User: The target is a DUF3293 domain-containing protein from an uncultured Ruegeria sp.

Target sequence: MTTIDKWAGYRAAIYEVFGPDMTFRLIPGQSSQLLNALLVQYRTNCAAFITACNPGAEQLSNADNAERMGRLHHHCAKIGYPVFPGRGGARDWGWEDSLLILTIPEDDALRLGREHGQDAILIVDHQQRIQLRACTTLSPIKMDKSHD

Starting minibinder sequence: SLEEVLEKLQKGEASDETVEDYYYYLQFPIQKPGNPEIERKMKELEKELTAQGLSPKEIVIKLIQSFLEEISQ

The two are predicted to dock like this:
Amino acid sequence: MTTIDKWAGYRAAIYEVFGPDMTFRLIPGQSSQLLNALLVQYRTNCAAFITACNPGAEQLSNADNAERMGRLHHHCAKIGYPVFPGRGGARDWGWEDSLLILTIPEDDALRLGREHGQDAILIVDHQQRIQLRACTTLSPIKMDKSHD
Amino acid sequence: SLEEVLEKLQKGEASDETVEDYYYYLQFPIQKPGNPEIERKMKELEKELTAQGLSPKEIVIKLIQSFLEEISQ
């Protein structure tokens, strides 16, 4: 599977945040009014959506993924990042537990995704748009290729 | 699944670090929107079990069991 094929899949995936009042979607290339409300509430312009599940796109057991997600959540708690649960994937392919992480700067989020073996994460850019980002500088194609 | 996590804990197959990871994973499902009553019950139970002097593993096991019971209704 080429990097371009993986990227198309990541762009097409469904990303959902289980927010404080309701579930809402994160759509690459778009803004989210509900996410922006959380950014205002937490007085930040930084957020990321990260999974620790299935590193390198290799499916693990549910217990192993629970351990990995617990580790991600614990890291965020130690630093003091507010988090909200979520999921990414597709109904036909299955779902991966994920976290919306507030107040995390983009570079730290990319490092965290890489540490958990992820090819890509979602971030919020300085224009409050949701962007797909590659976690490695060796990616031949950056995930945020929109002409915004 | 929480059932699979519970099985590993009951078999004694989890290190102290893994028990801590499962505790934080359990917080993830409890934080789902729409059920603050379950969240309150889990926090009260954790406080109660801690006061009884249970080990971290015993506490996580009982929290998972209680949560699974709550959502089965």

Model: All structures and binding outcomes here come from prediction, not measurement.

User: The binder's Val5 grazes the target's Ala63 and Ala66, and its Pro33 rests against the target's Phe18. Does V5T+P33K compromise predicted recognition?

Model: Yes, severely, and no reliable pose emerges. Threonine suits a helix only modestly, and lysine replaces a rigid loop residue beside an aromatic ring with a flexible, charged one. Either could be responsible.

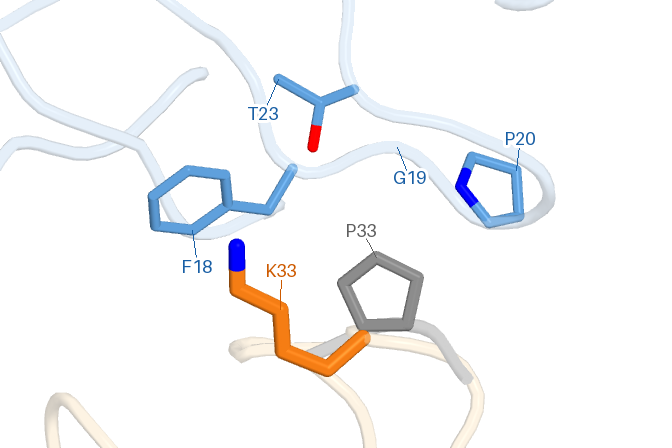
P33K laid onto the starting pose near the target's Phe18, Gly19, Pro20 and Thr23, with the old side chain gray, the new one orange and target residues blue. Each close-up shows one of several predicted models, with close polar atoms joined by dashes; the description keeps to bonds found in a majority of the models.

User: The binder's Glu20 touches and hydrogen-bonds to the target's His74, while its Tyr22 lies against the target's Ala66 and Glu67. Would E20S+Y22S strengthen the predicted grip?

Model: No, it weakens it greatly, leaving the binder's placement uncertain. Serine is probably too short to replace either contact, though the two effects can't be separated.

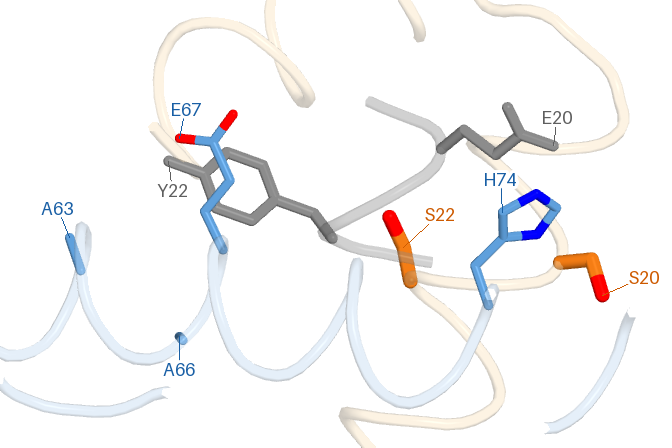
E20S+Y22S beside the target's Ala63, Ala66, Glu67 and His74.

User: The binder's Glu4 touches the target's Asn62 and Ala63 and hydrogen-bonds to the Ala63 backbone. Verdict on E4Y+Y22H, which also replaces the ring against Ala66 and Glu67?

Model: Strongly detrimental in the prediction, with no convincing complex. Tyrosine may be too bulky at position 4, or histidine too small and polar at 22.

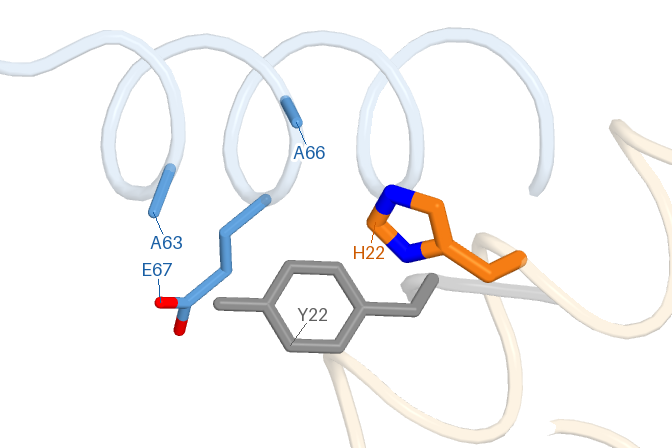
Y22H laid onto the starting pose beside the target's Ala63, Ala66 and Glu67.

User: The binder's Asp21 sits against the target's Glu67, Gly70 and Arg71, forming a salt bridge with Arg71 but lying near the like charge of Glu67. Is D21N a predicted improvement over the baseline?

Model: Yes, an improvement, and it becomes the baseline. Asn21 touches the same residues, although the salt bridge is gone, as is the hydrogen bond from the binder's Glu20 to the target's His74. Asparagine keeps the shape without the charge, so relief from repulsion by Glu67 probably outweighs those losses.

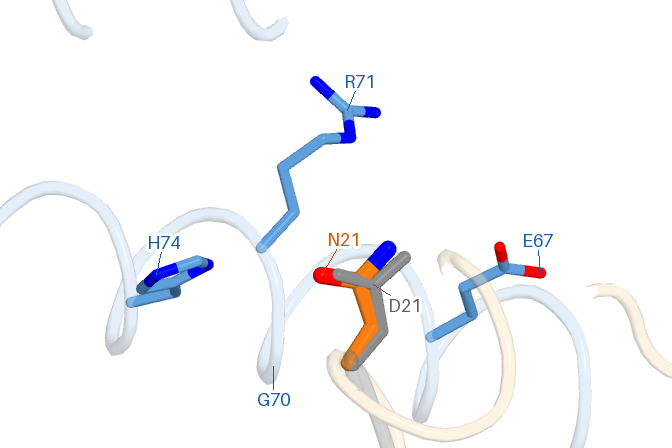
D21N among the target's Glu67, Gly70, Arg71 and His74.

User: In this baseline, the binder's Phe28 meets the target's Met69, Pro85 and Leu99. Is predicted binding preserved with F28M?

Model: Preserved and improved, so Met28 joins Asn21 in the baseline. It keeps Met69 and Leu99 and trades Pro85 for the target's His73, while the binder's Asn21 gains a hydrogen bond to the target's Glu67. A flexible hydrophobic chain may fit this largely nonpolar patch better than a rigid ring.

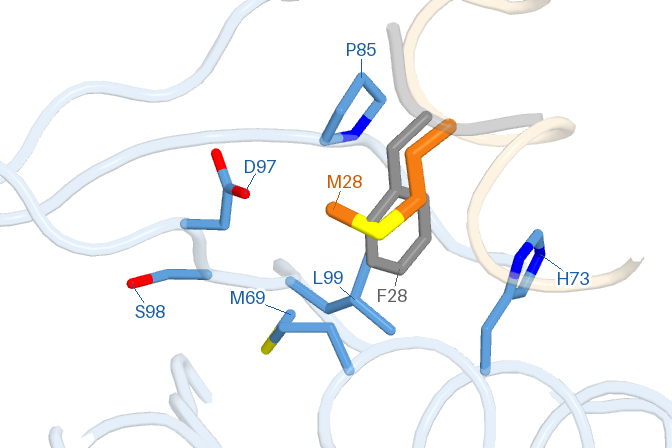
F28M with the target's Met69, His73, Pro85, Asp97, Ser98 and Leu99.

User: The binder's Tyr22 now hydrogen-bonds to the backbone of the target's Ala63, besides covering Ala66 and Glu67. Does Y22D improve predicted binding?

Model: No, it makes it much worse, and the binder finds no dependable position. Aspartate gives up the ring's surface and reach, and likely brings a negative charge close to Glu67.

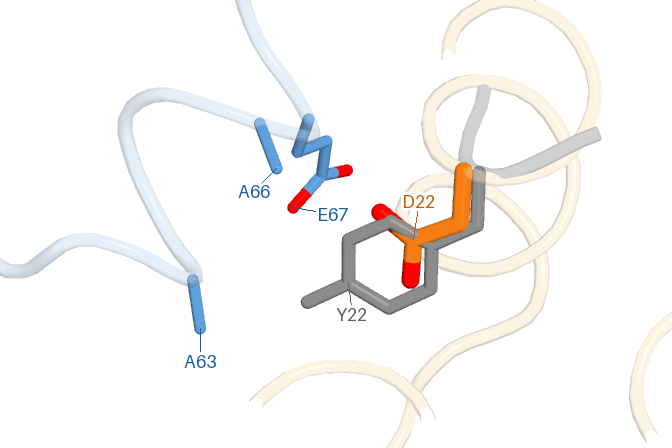
Y22D laid onto the baseline pose beside the target's Ala63, Ala66 and Glu67.

User: Does Y22H alone, keeping a ring at that spot by Ala63, Ala66 and Glu67, compromise predicted recognition?

Model: Yes, heavily, and the pose is unresolved. Histidine probably can't both cover Ala66 and reach the Ala63 backbone. It could account for the result of E4Y+Y22H, though that doesn't clear E4Y.

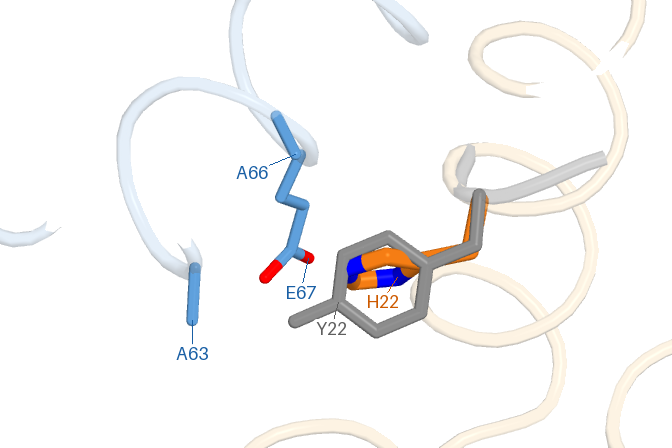
Y22H with the target's Ala63, Ala66 and Glu67.

User: The binder's Tyr24 lies over the target's Gly70 and His74, with a backbone hydrogen bond involving His73. The binder's Lys32 leans on the target's Phe18. Would Y24R+K32M strengthen the modelled grip?

Model: No, it weakens it sharply, with no trustworthy arrangement. Glycine leaves room for a flat ring, which arginine may replace poorly, but the loss of Lys32 could matter too.

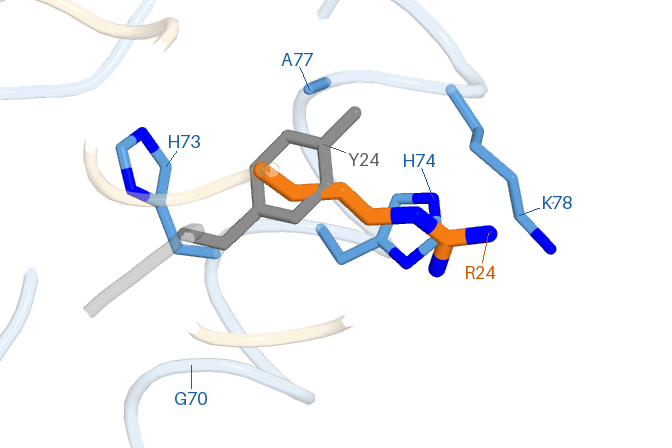
Y24R laid onto the baseline pose near the target's Gly70, His73, His74, Ala77 and Lys78.

User: The binder's Tyr25 contacts the target's Ala66 and Met69 and hydrogen-bonds to Asp97. Verdict on Y25I?

Model: Predicted to be very detrimental, with no settled pose. Isoleucine is hydrophobic, but it is shorter, branches near the backbone and has no hydroxyl, so it probably can't fill the same space.

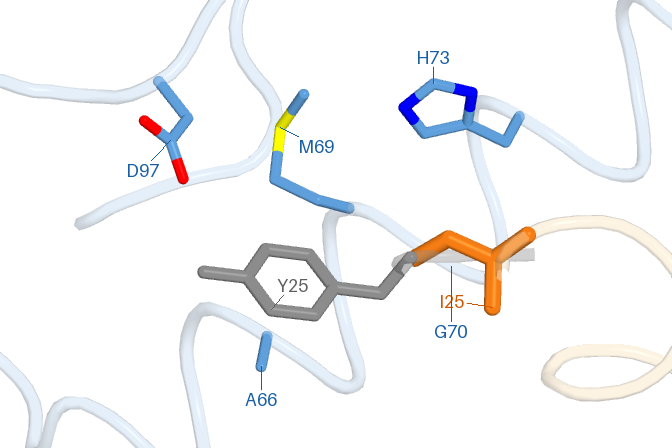
Y25I with the target's Ala66, Met69, Gly70, His73 and Asp97.

User: The binder's Asn21 hydrogen-bonds to the target's Glu67 and nestles against Gly70 and Arg71. Is N21F expected to improve on the baseline?

Model: No, it's a large step backward, and no credible complex forms. Phenylalanine can't make that hydrogen bond and is likely too big for a site so close to the target's helix. Removing charge evidently isn't enough: size and polarity seem to matter too.

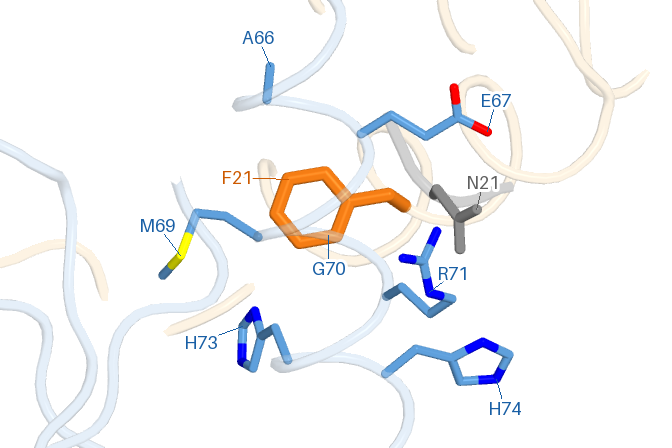
N21F laid onto the baseline pose among the target's Ala66, Glu67, Met69, Gly70, Arg71, His73 and His74.

User: The binder's Met28 touches the target's Met69, His73 and Leu99. Is predicted binding preserved with M28Q?

Model: No, it's reduced, although Gln28 touches the same residues. Glutamine is similar in length and flexibility, so the likely cost is placing a polar amide against Met69 and Leu99.

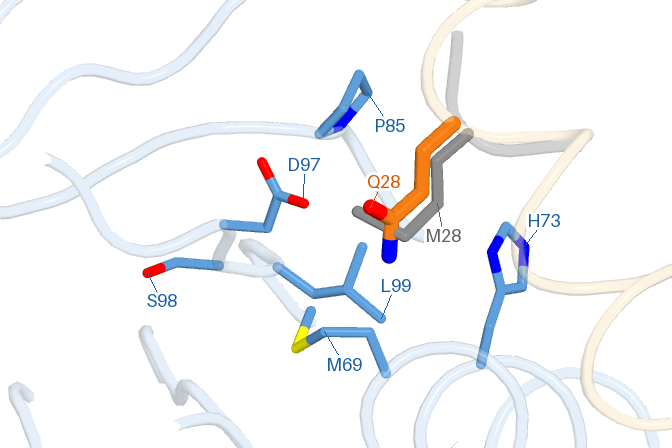
M28Q with the target's Met69, His73, Pro85, Asp97, Ser98 and Leu99.

User: The binder's Thr18 touches and hydrogen-bonds to the target's Glu67. Does T18Q improve predicted binding?

Model: No, it makes it worse. Gln18 keeps both interactions, but the binder's Asn21 loses its own hydrogen bond to Glu67. The longer side chain may disturb an arrangement in which two short ones share that carboxylate.

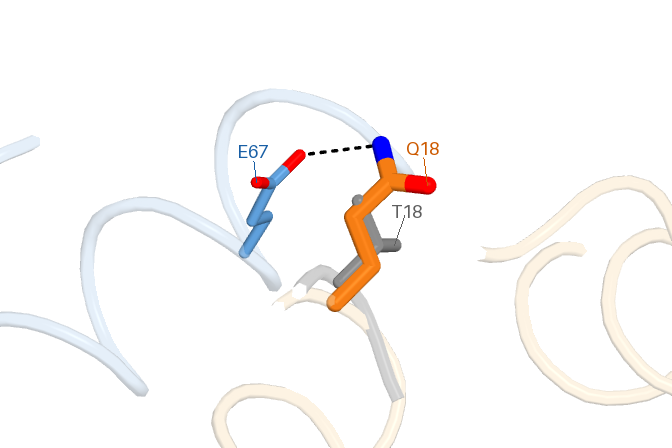
T18Q beside the target's Glu67.

User: The binder's Glu20 rests against the target's His74, now without a hydrogen bond. Does E20H compromise predicted recognition?

Model: Yes, it is compromised. His20 keeps the contact and even adds a hydrogen bond to His74, so the contacts don't explain the decline. Glutamate's negative charge may suit this histidine-rich stretch better.

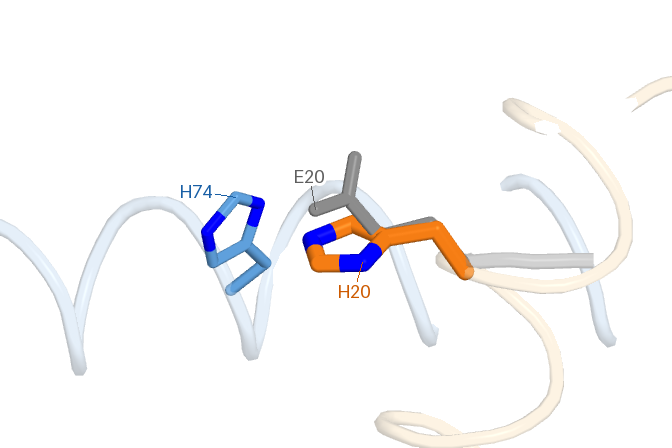
E20H beside the target's His74.

User: Would E20Y, replacing that same neighbor of His74, strengthen the predicted grip?

Model: No, it weakens it greatly. The binder adopts a different pose, with Tyr20 against the target's Phe18 and Pro85. A large ring may favor that nonpolar surface over the original site.

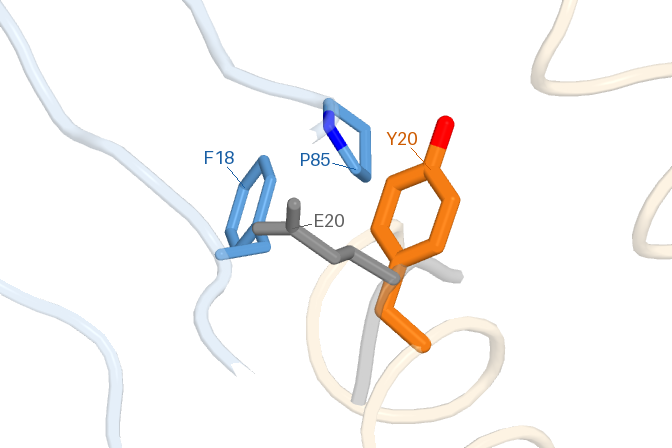
E20Y near the target's Phe18 and Pro85, with the old binder laid onto the new pose.

User: The binder's Glu17 only brushes the target's Glu67. Verdict on E17D+E20A, which also shortens the side chain against His74?

Model: Highly detrimental as modelled, with no clear docking position. Losing Glu20 fits the other results at that position, but aspartate is also a poorer helix former than glutamate, so neither substitution can take the blame alone.

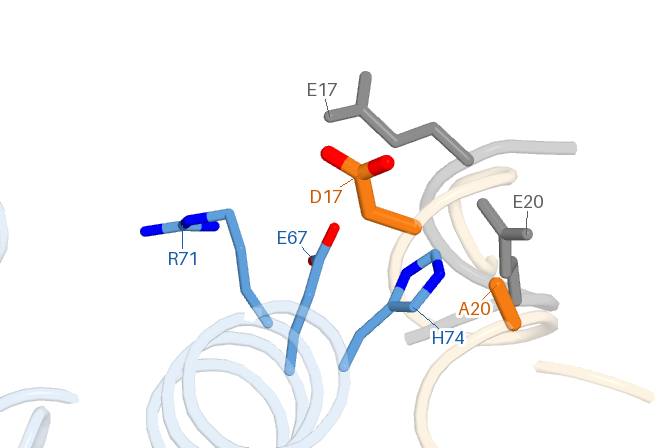
E17D+E20A laid onto the baseline pose near the target's Glu67, Arg71 and His74.

User: Take the binder's Tyr22 again, against the target's Ala66 and Glu67 and bonded to the Ala63 backbone. Is Y22W a predicted improvement over the baseline?

Model: No, it's a big step backward. Yet Trp22 keeps all those interactions. The binder's Glu4 and Val5 gain contact with Ala63, while Glu4 loses a hydrogen bond to the target's Asn62. The larger ring may nudge the binder's first helix, though the contacts hardly explain so large a drop.

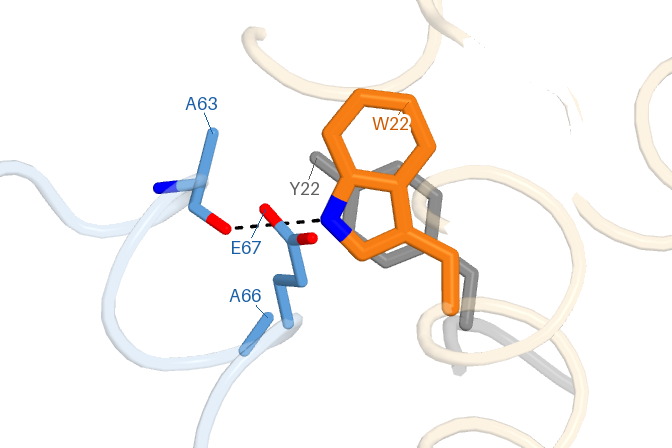
Y22W with the target's Ala63, Ala66 and Glu67.

User: The binder's Glu4 touches and hydrogen-bonds to the target's Asn62, while Pro29, in the binder's second helix, has no steady target contact. Is predicted binding preserved with E4D+P29Q?

Model: Preserved and greatly improved, making this mutant the baseline. Asp4 keeps both interactions with Asn62, and Gln29 just grazes the target's Asp97. The binder's Gln31 gains a hydrogen bond to the backbone of the target's Val83. Meanwhile, the binder's Tyr25 loses its Met69 contact and Asp97 hydrogen bond, and its Gln27 leaves the target's His73. Removing a proline may let the helix settle differently, but neither substitution is tested alone.

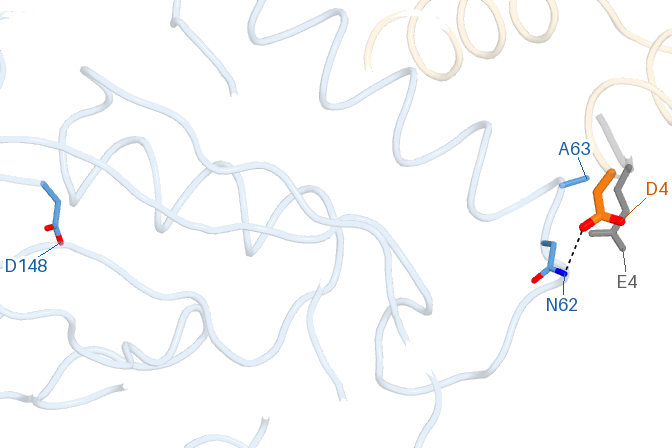
E4D near the target's Asn62, Ala63 and Asp148.

User: Which design is best overall, and what does this target want?

Model: The best carries E4D+D21N+F28M+P29Q. It is predicted to bind far better than the start, with a confidently modelled interface.

Its sequence: SLEDVLEKLQKGEASDETVENYYYYLQMQIQKPGNPEIERKMKELEKELTAQGLSPKEIVIKLIQSFLEEISQ

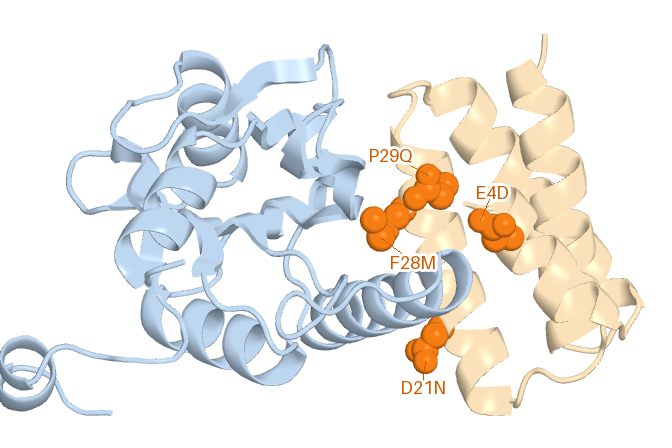
The whole final complex, with the target pale blue, the binder pale orange and side chains that differ from the start as orange spheres.

The predictions favor a binder whose second helix lies along the target's helix from Asn62 to His74. Short, neutral hydrogen-bonding residues, the binder's Thr18 and Asn21, suit the target's Glu67. Tyrosine is preferred at binder position 22, over the target's Ala66, where both smaller and larger replacements fare badly. Tyr25 also seems to matter, perhaps for its shape, since the best design does without its hydrogen bond. The binder's Tyr24 covers the target's Gly70, His73 and His74, though it is never changed alone.

Binder position 20 favors glutamate beside the target's His74, and position 28 favors flexible, hydrophobic methionine against the target's Met69 and Leu99. At the edges, the binder's Asp4 holds the target's Asn62, while its Gln31 and Lys32 reach Val83, Pro85 and Phe18. Asp4 and Gln29 are supported only as a pair.

The predictions argue against negative charge at binder positions 21 and 22, rings at 20 or 21, a longer side chain at 18, isoleucine at 25 and a polar amide at 28.